# A helical minibinder against the ParE toxin fold

The target is a putative plasmid stabilization protein, ParE, from Gammaproteobacteria: MAAAKAKFTLSARADLAEIKCYSLEQWGPLQAKSYLHTIKQATELLAEQPRLGKARPDIKINAYSFPVKSHVIYYLAYPEYITVFAVLGESMLPKPHLETRLTN

The starting design is an 81-residue minibinder: SARRTISYIAYVVWDLFEDMFELVDEFADLVEELRRRGGSPEEIRELFEEFFSVLYRMTRIYIRVIMKFVEKLLEKIEEEQ

Predicted structure:
């Protein structure tokens, strides 16, 4: 299974905004930009090689997770793309944050 | 310095607009795909509700950060007086 593009759900966009804002508060603009760039580069890599992530059949049959720094990227793999549906802190419990995002 | 803080606030405000434009683009694509699949009025309503909920959440997050930097700016102005 290979994908060429990373797509983001609306909720994943909000997750990225929260991470960016937290990073701006804690470390300032240079570090926040670098951190978000690292996450975006990871999503591009996962779009090309979706199986780099850990399979998460406990969430959904085509779901995967991939750690980046202090966060975990959660995504669905499709033949031509991936869909990032969450980017959560590594210490956050995934279940409460994911239950409503995958009922669509 | 106050000038540096003002520049940072402007950067964050610009960044909010960039994120909002990206969100609108993703939303427009989702609406068109749902329309093309013959989505029901209820499904379309739910997509709009999700969009505005996310937009509100993002705006609140950004405003919180912007106001923290505004408070920092006010502190620097007081130090200069």
């Amino acid at each position: 299974m290979a994908a060429a593009k990373a797509k983001f759900t609306l909720s994943a966009r909000a997750d990225l905004a929260e991470i960016k804002c937290y990073s701006l508060e804690q470390w300032g603009p240079l570090q926040a930009k670098s951190y978000l760039h690292t996450i975006k580069q990871a999503t591009e890599l996962l779009a090309e090689q979706p199986r780099l992530g850990k399979a998460r059949p406990d969430i959904k049959i085509n779901a995967y997770s991939f750690p980046v720094k202090s966060h975990v990227i959660y995504y669905l793999a499709y033949p031509e793309y991936i869909t990032v549906f969450a980017v959560l802190g590594e210490s956050m419990l995934p279940k409460p944050h994911l239950e409503t995002r995958l009922t669509n | 310095s106050a000038r540096r803080t003002i520049s940072y606030i402007a950067y964050v405000v610009w960044d909010l607009f960039e994120d909002m434009f990206e969100l609108v683009d993703e939303f427009a694509d989702l609406v068109e795909e749902l329309r093309r699949r013959g989505g029901s009025p209820e499904e379309i309503r739910e997509l709009f509700e999700e969009f505005f909920s996310v937009l509100y959440r993002m705006t609140r997050i950004y405003i919180r950060v912007i106001m923290k930097f505004v408070e920092k700016l006010l502190e620097k102005i007081e130090e200069e007086q």

The site lies mainly along one target helix. L10 and R13 mark one end, A14, A17 and C21 form a low, nonpolar middle bordered by D15, E18 and K20, and L24, E25 and P29 lie at the far end. The binder covers this stretch with two helices. All structures and binding effects here are computed estimates that only experiments could confirm.

## The two ends of the site

The first variant is L30K+R64E+V65F. Binder L30 rests on target L10, R64 grazes target E25, and V65 sits against target C21 and E25. Computed binding goes down, so the starting design remains the running best. K30 still reaches target L10, E64 has no steady partner, and F65 adds target L24 to the valine's contacts. The ring may be too bulky, or the lysine a poor neighbor for a leucine, but the effects cannot be separated.

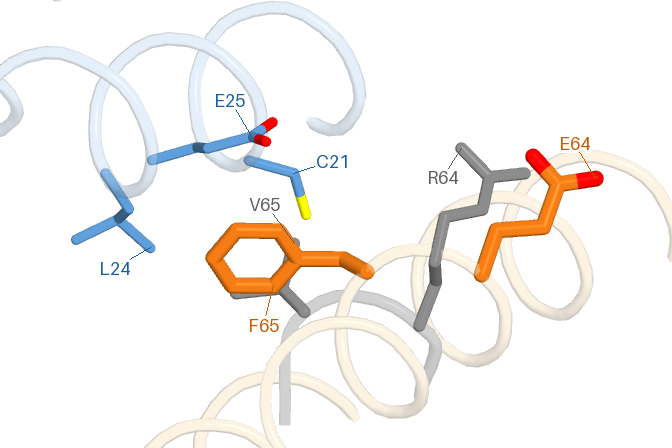
V65F and R64E beside target C21, L24 and E25, with old side chains in gray, new ones in orange and target residues in blue. Dashes in these pictures mark polar contacts in a single prediction; the description keeps to bonds found in a majority of the models.

In L23E+E50Q+K68R, binder L23 starts out against target L10 and R13, E50 against target L10, and K68 in a salt bridge with target E25. Computed binding drops sharply, and the variant cannot be placed reliably on the target. With no contacts to read, my suspicion falls on L23E, which puts a charge where a leucine covers a hydrophobic side chain.

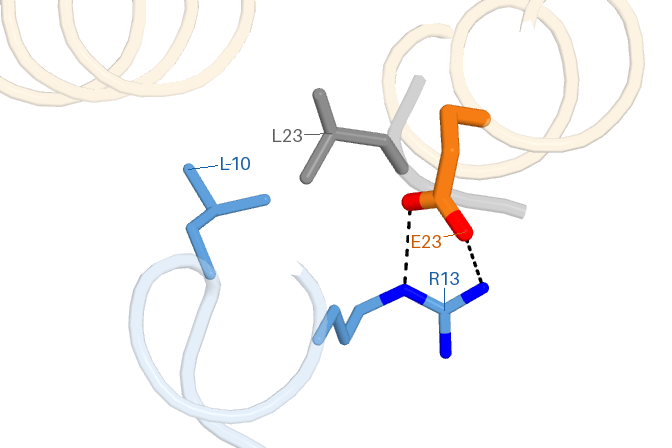
L23E with target L10 and R13.

M20V+E22Q+E26D changes the first helix. Binder M20 has no steady target contact, while E22 and E26 each form a salt bridge with target R13. Computed binding goes up, and this becomes the running best. V20 stays off the target, Q22 lies against the arginine, and D26 keeps a salt bridge to it. Binder F27 now meets target L10, and M58 meets target R13. One acid here appears to suffice, and closer nonpolar contact may explain the gain.

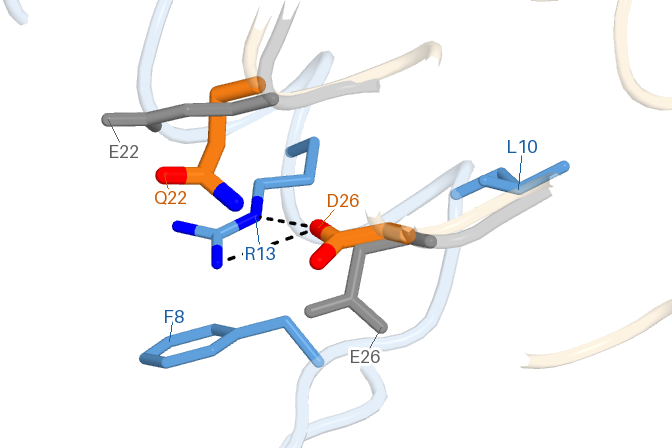
E26D and E22Q near target F8, L10 and R13.

V12L enlarges a binder valine that touches target L24. The result is a fall in computed binding. The leucine keeps that contact, but binder Y8 loses target L24, and binder D15 no longer lies against target K20. The extra bulk probably nudges its neighbors off the surface.

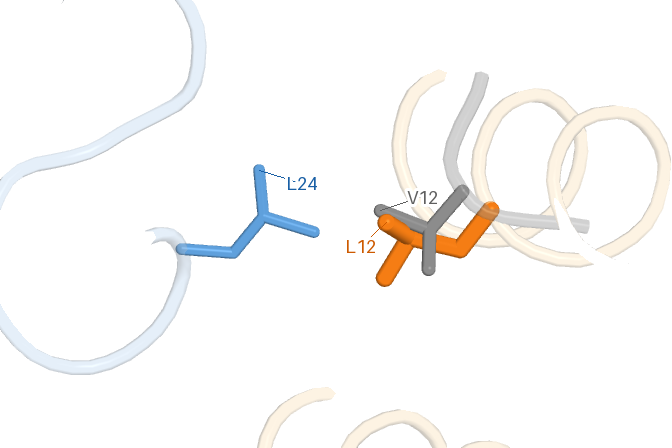
V12L next to target L24.

## The middle of the helix and its borders

D15G+I61A+V65A shortens three side chains. Binder D15 leans on target K20 and forms a salt bridge with it, I61 covers target E18 and C21, and V65 covers target C21 and E25. Up goes computed binding, and the variant takes over as the running best. G15 only brushes the lysine, A61 keeps the isoleucine's partners, and A65 retains target C21. Smaller residues may let the helices settle closer, though no single replacement can claim the credit.

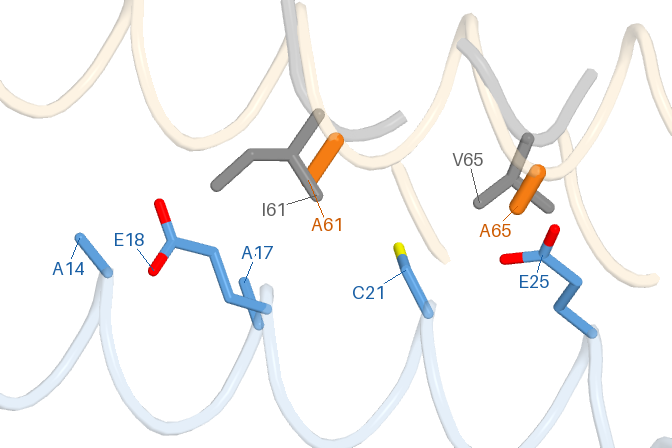
I61A and V65A facing target A14, A17, E18, C21 and E25.

Next comes E50I+R57L+Y62M. Binder E50 touches target L10. R57 lies over target A14 and forms salt bridges with target D15 and E18, despite the nearby positive charge of target R101. Y62 rests on target C21 and hydrogen-bonds to target K20. Computed binding falls a long way, leaving no trustworthy model of the complex. Leucine and methionine cannot supply those polar interactions, which is a plausible cause.

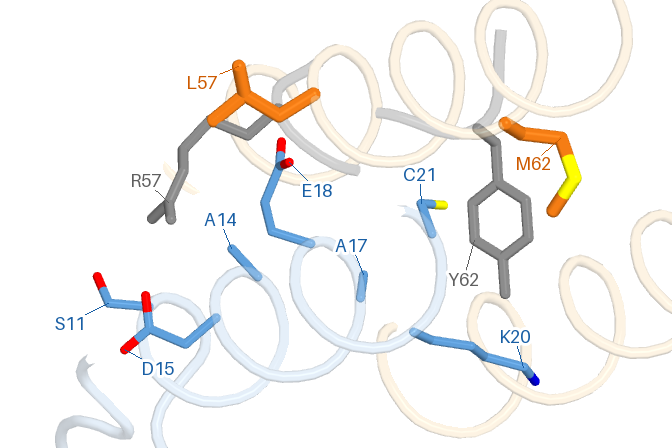
R57L and Y62M around target A14, D15, E18, K20 and C21.

Y8R+W14K+P41K involves binder Y8, which touches target P29, and W14 and P41, which have no steady partners on the target. Computed binding holds about level, and the running best stays. R8 still meets the proline, and neither lysine engages the target. The arginine's long stem can apparently stand in for a ring at this edge.

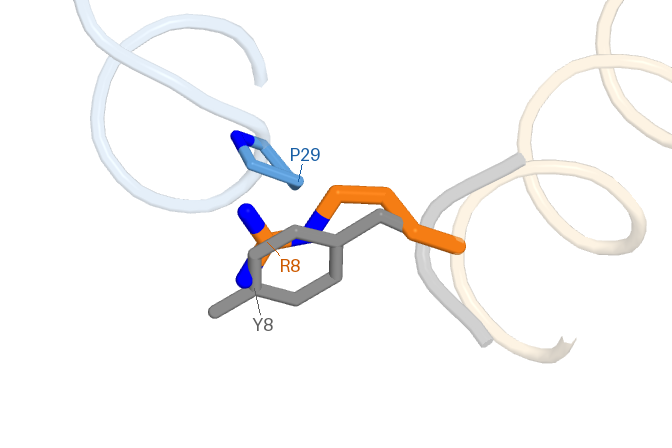
Y8R beside target P29.

F27K+E50R+R57W replaces binder F27 and E50, both against target L10, and R57, the partner of target A14, D15 and E18. There is a steep decline in computed binding, and no dependable pose emerges. The variant brings positive charges to the hydrophobic patch while removing one from the acidic pair, and either could be costly.

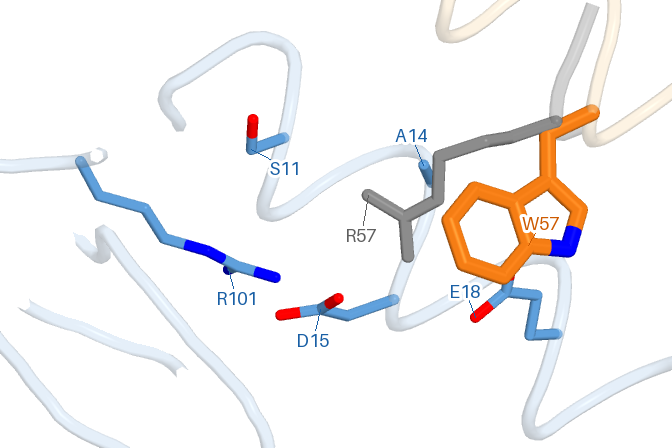
R57W, laid onto the earlier design's pose, with target S11, A14, D15, E18 and R101.

I63T alters a residue of the second binder helix that makes no steady contact with the target. Computed binding is essentially unchanged, and the replacement is not kept. The threonine also stays clear of the interface, which likely explains the indifference.

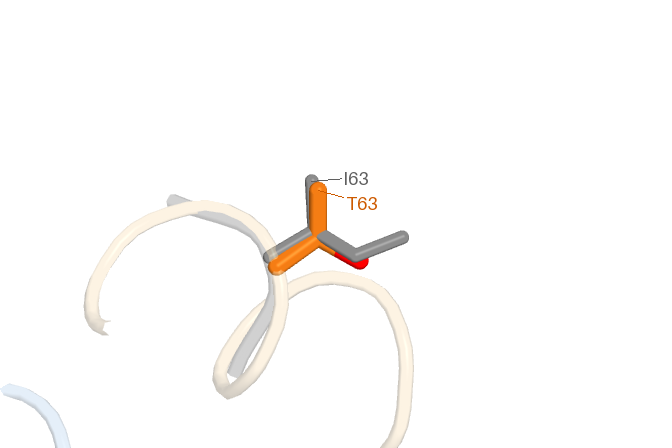
I63T, with no target residue close enough to be drawn.

In D19F+R57S+F69Y, binder D19 begins in a salt bridge with target K20, R57 spans target A14, D15 and E18, and F69 touches target L24. Computed binding goes far down. F19 finds target R13 and A17, and Y69 hydrogen-bonds to the backbone of target L24, but S57 makes no steady contact. Binder E18 picks up the salt bridge to target K20, while binder L23 and M58 lose target R13. The new contacts seem unable to make up for the arginine's.

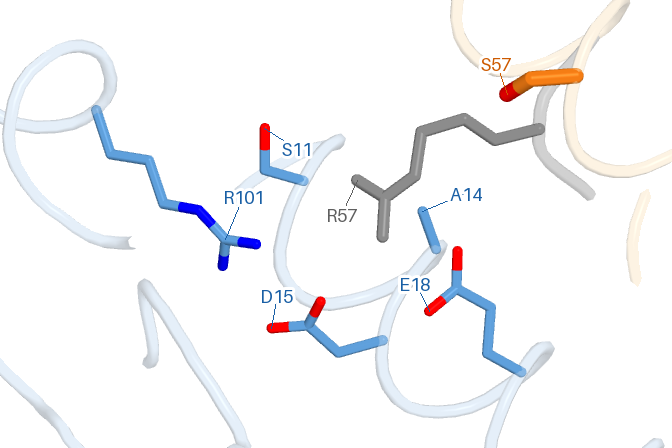
R57S near target S11, A14, D15, E18 and R101.

L47V+A61M+Y62R leaves position 57 alone. Binder L47 skims target L10, A61 sits on target E18 and C21, and Y62 touches target C21 while hydrogen-bonding to target K20. This produces a large drop in computed binding. V47 and M61 keep their predecessors' contacts, but R62 puts a positive charge beside target K20, and binder R57 loses target A14 and its salt bridge to target D15. Repulsion, perhaps with crowding from the methionine, may unsettle the center of the interface.

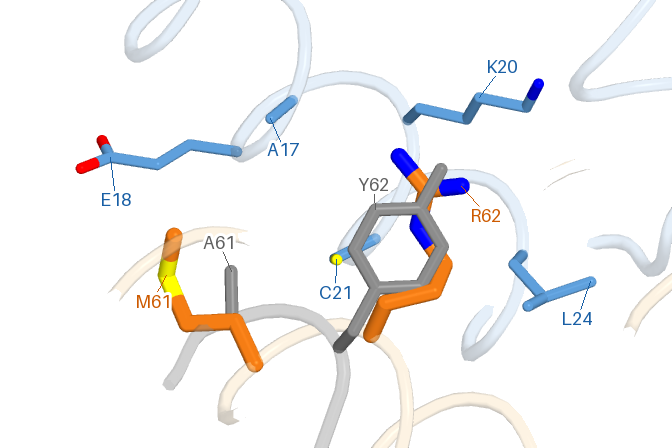
Y62R and A61M against target A17, E18, K20, C21 and L24.

L47I+F51L+A61E changes binder L47 and F51, both at the fringe of target L10, along with A61 over target E18 and C21. Computed binding goes down. I47 remains marginal and L51 makes fuller contact with target L10, while E61 keeps the alanine's partners but sets its carboxylate near target E18. That pairing of like charges is the likeliest liability.

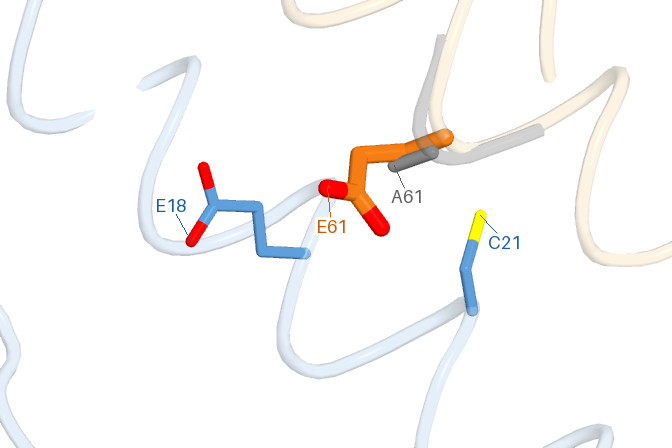
A61E with target E18 and C21.

Y11W+R57E+Y62L replaces binder Y11, which rests on target P29, together with R57 at target A14, D15 and E18, and Y62 at target K20 and C21. Computed binding sinks well below that of the running best. W11 moves to target K33, E57 has no steady contact, and L62 only grazes target C21 and L24, with no hydrogen bond. A glutamate is presumably unwelcome beside the target's acids, and the polar links on both borders are weakened at once.

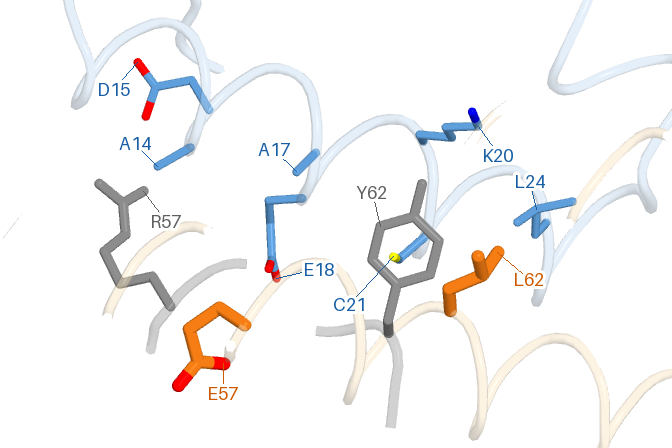
R57E and Y62L near target A14, D15, E18, K20, C21 and L24.

M58I concerns a binder methionine lying against target R13 and A17. Computed binding rises, making this the running best. I58 covers target A14 and A17, and at the far end binder Y11 takes over target L24 from V12. This replacement is made alone, so the gain is its own. A compact, branched side chain probably fits the shallow alanine surface better than a long, flexible one.

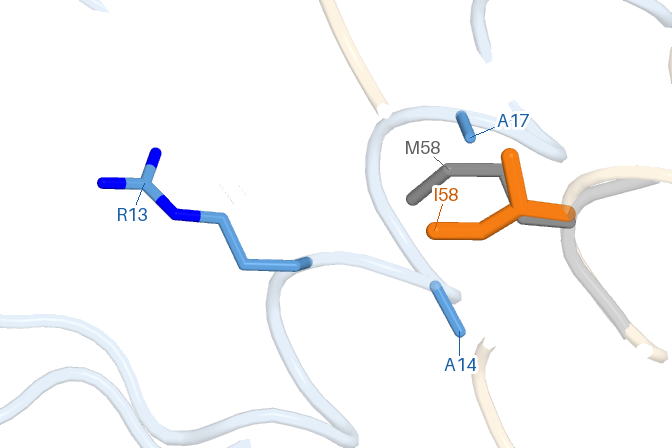
M58I over target R13, A14 and A17.

## The rims and the binder's outer surface

In Y11V+Q22W+D26R, binder Y11 starts on target L24 and P29, Q22 on target R13, and D26 in a salt bridge with that arginine. Computed binding goes down. V11 makes no steady contact, W22 reaches target F8 as well as R13, and R26 lies against target L10. Binder D19 now forms a salt bridge with target R13, but binder L23 loses that residue and F27 loses target L10. The added tryptophan contact probably does not repay the losses at both ends.

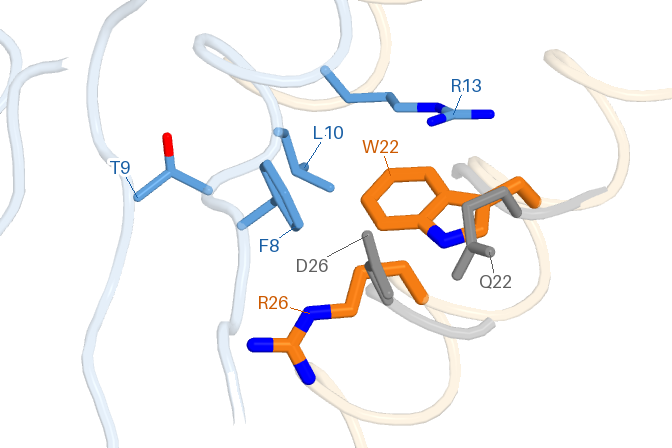
Q22W and D26R beside target F8, T9, L10 and R13.

A65V restores the original valine where the binder's alanine now touches target E25. Computed binding hardly moves, and the alanine stays. V65 reaches target C21, L24 and E25, and binder V12 regains target L24, so more contact brings no evident benefit. This suggests that the earlier gain from D15G+I61A+V65A owed little to position 65, although the background has since changed.

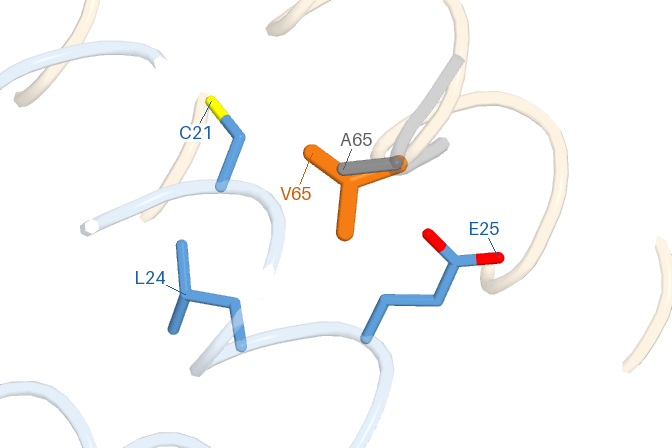
A65V with target C21, L24 and E25.

R36A removes a binder arginine that has no steady contact with the target. Computed binding stays about the same, and the replacement is not carried forward. The alanine makes no steady contact either, consistent with a position outside the interface.

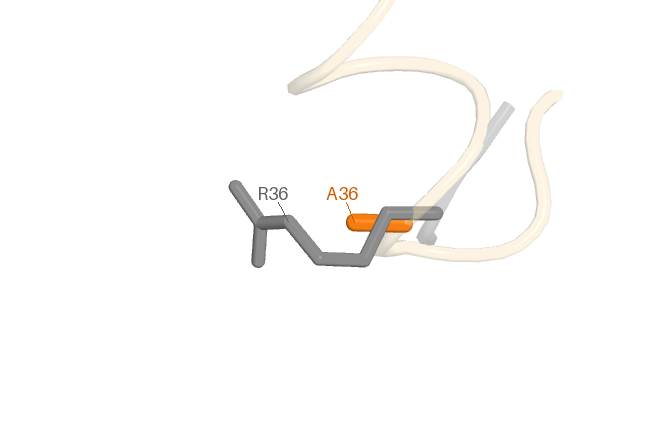
R36A, with no target residue near enough to be shown.

## The whole interface

The best design overall carries M20V+E22Q+E26D, D15G+I61A+V65A and M58I. Its computed binding is far above that of the start, and its interface is predicted with confidence.

Its sequence is: SARRTISYIAYVVWGLFEDVFQLVDDFADLVEELRRRGGSPEEIRELFEEFFSVLYRITRAYIRAIMKFVEKLLEKIEEEQ

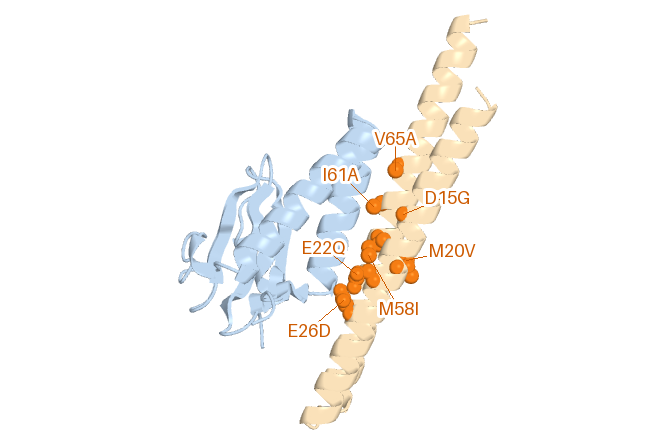
The final complex, with the target in pale blue, the binder in pale orange and side chains that differ from the start as orange spheres.

The predictions favor a nonpolar cover for target L10, supplied by binder L23, F27, L30 and V54, with an acid at position 26 to meet target R13. Binder E50 also touches target L10 and hydrogen-bonds to target S11. The variants that replace it all lose a reliable pose, though each has other plausible causes of failure.

Along the middle of the helix, the predictions favor compact side chains: isoleucine at 58 over target A14 and A17, alanine at 61 over target E18 and C21, and alanine or valine at 65. The borders call for polar partners, with binder R57 pairing with target D15 and E18, and binder Y62 and D19 engaging target K20. Every variant that replaces R57 or Y62 has much lower computed binding, although neither is ever replaced alone. At the far end, binder Y11 covers target L24 and P29, while position 8 appears to accept arginine as well as tyrosine.

The predictions argue against extra bulk at binder position 12 and, less directly, against an acid facing target E18, a base facing target K20, and new charges in place of the nonpolar residues around target L10.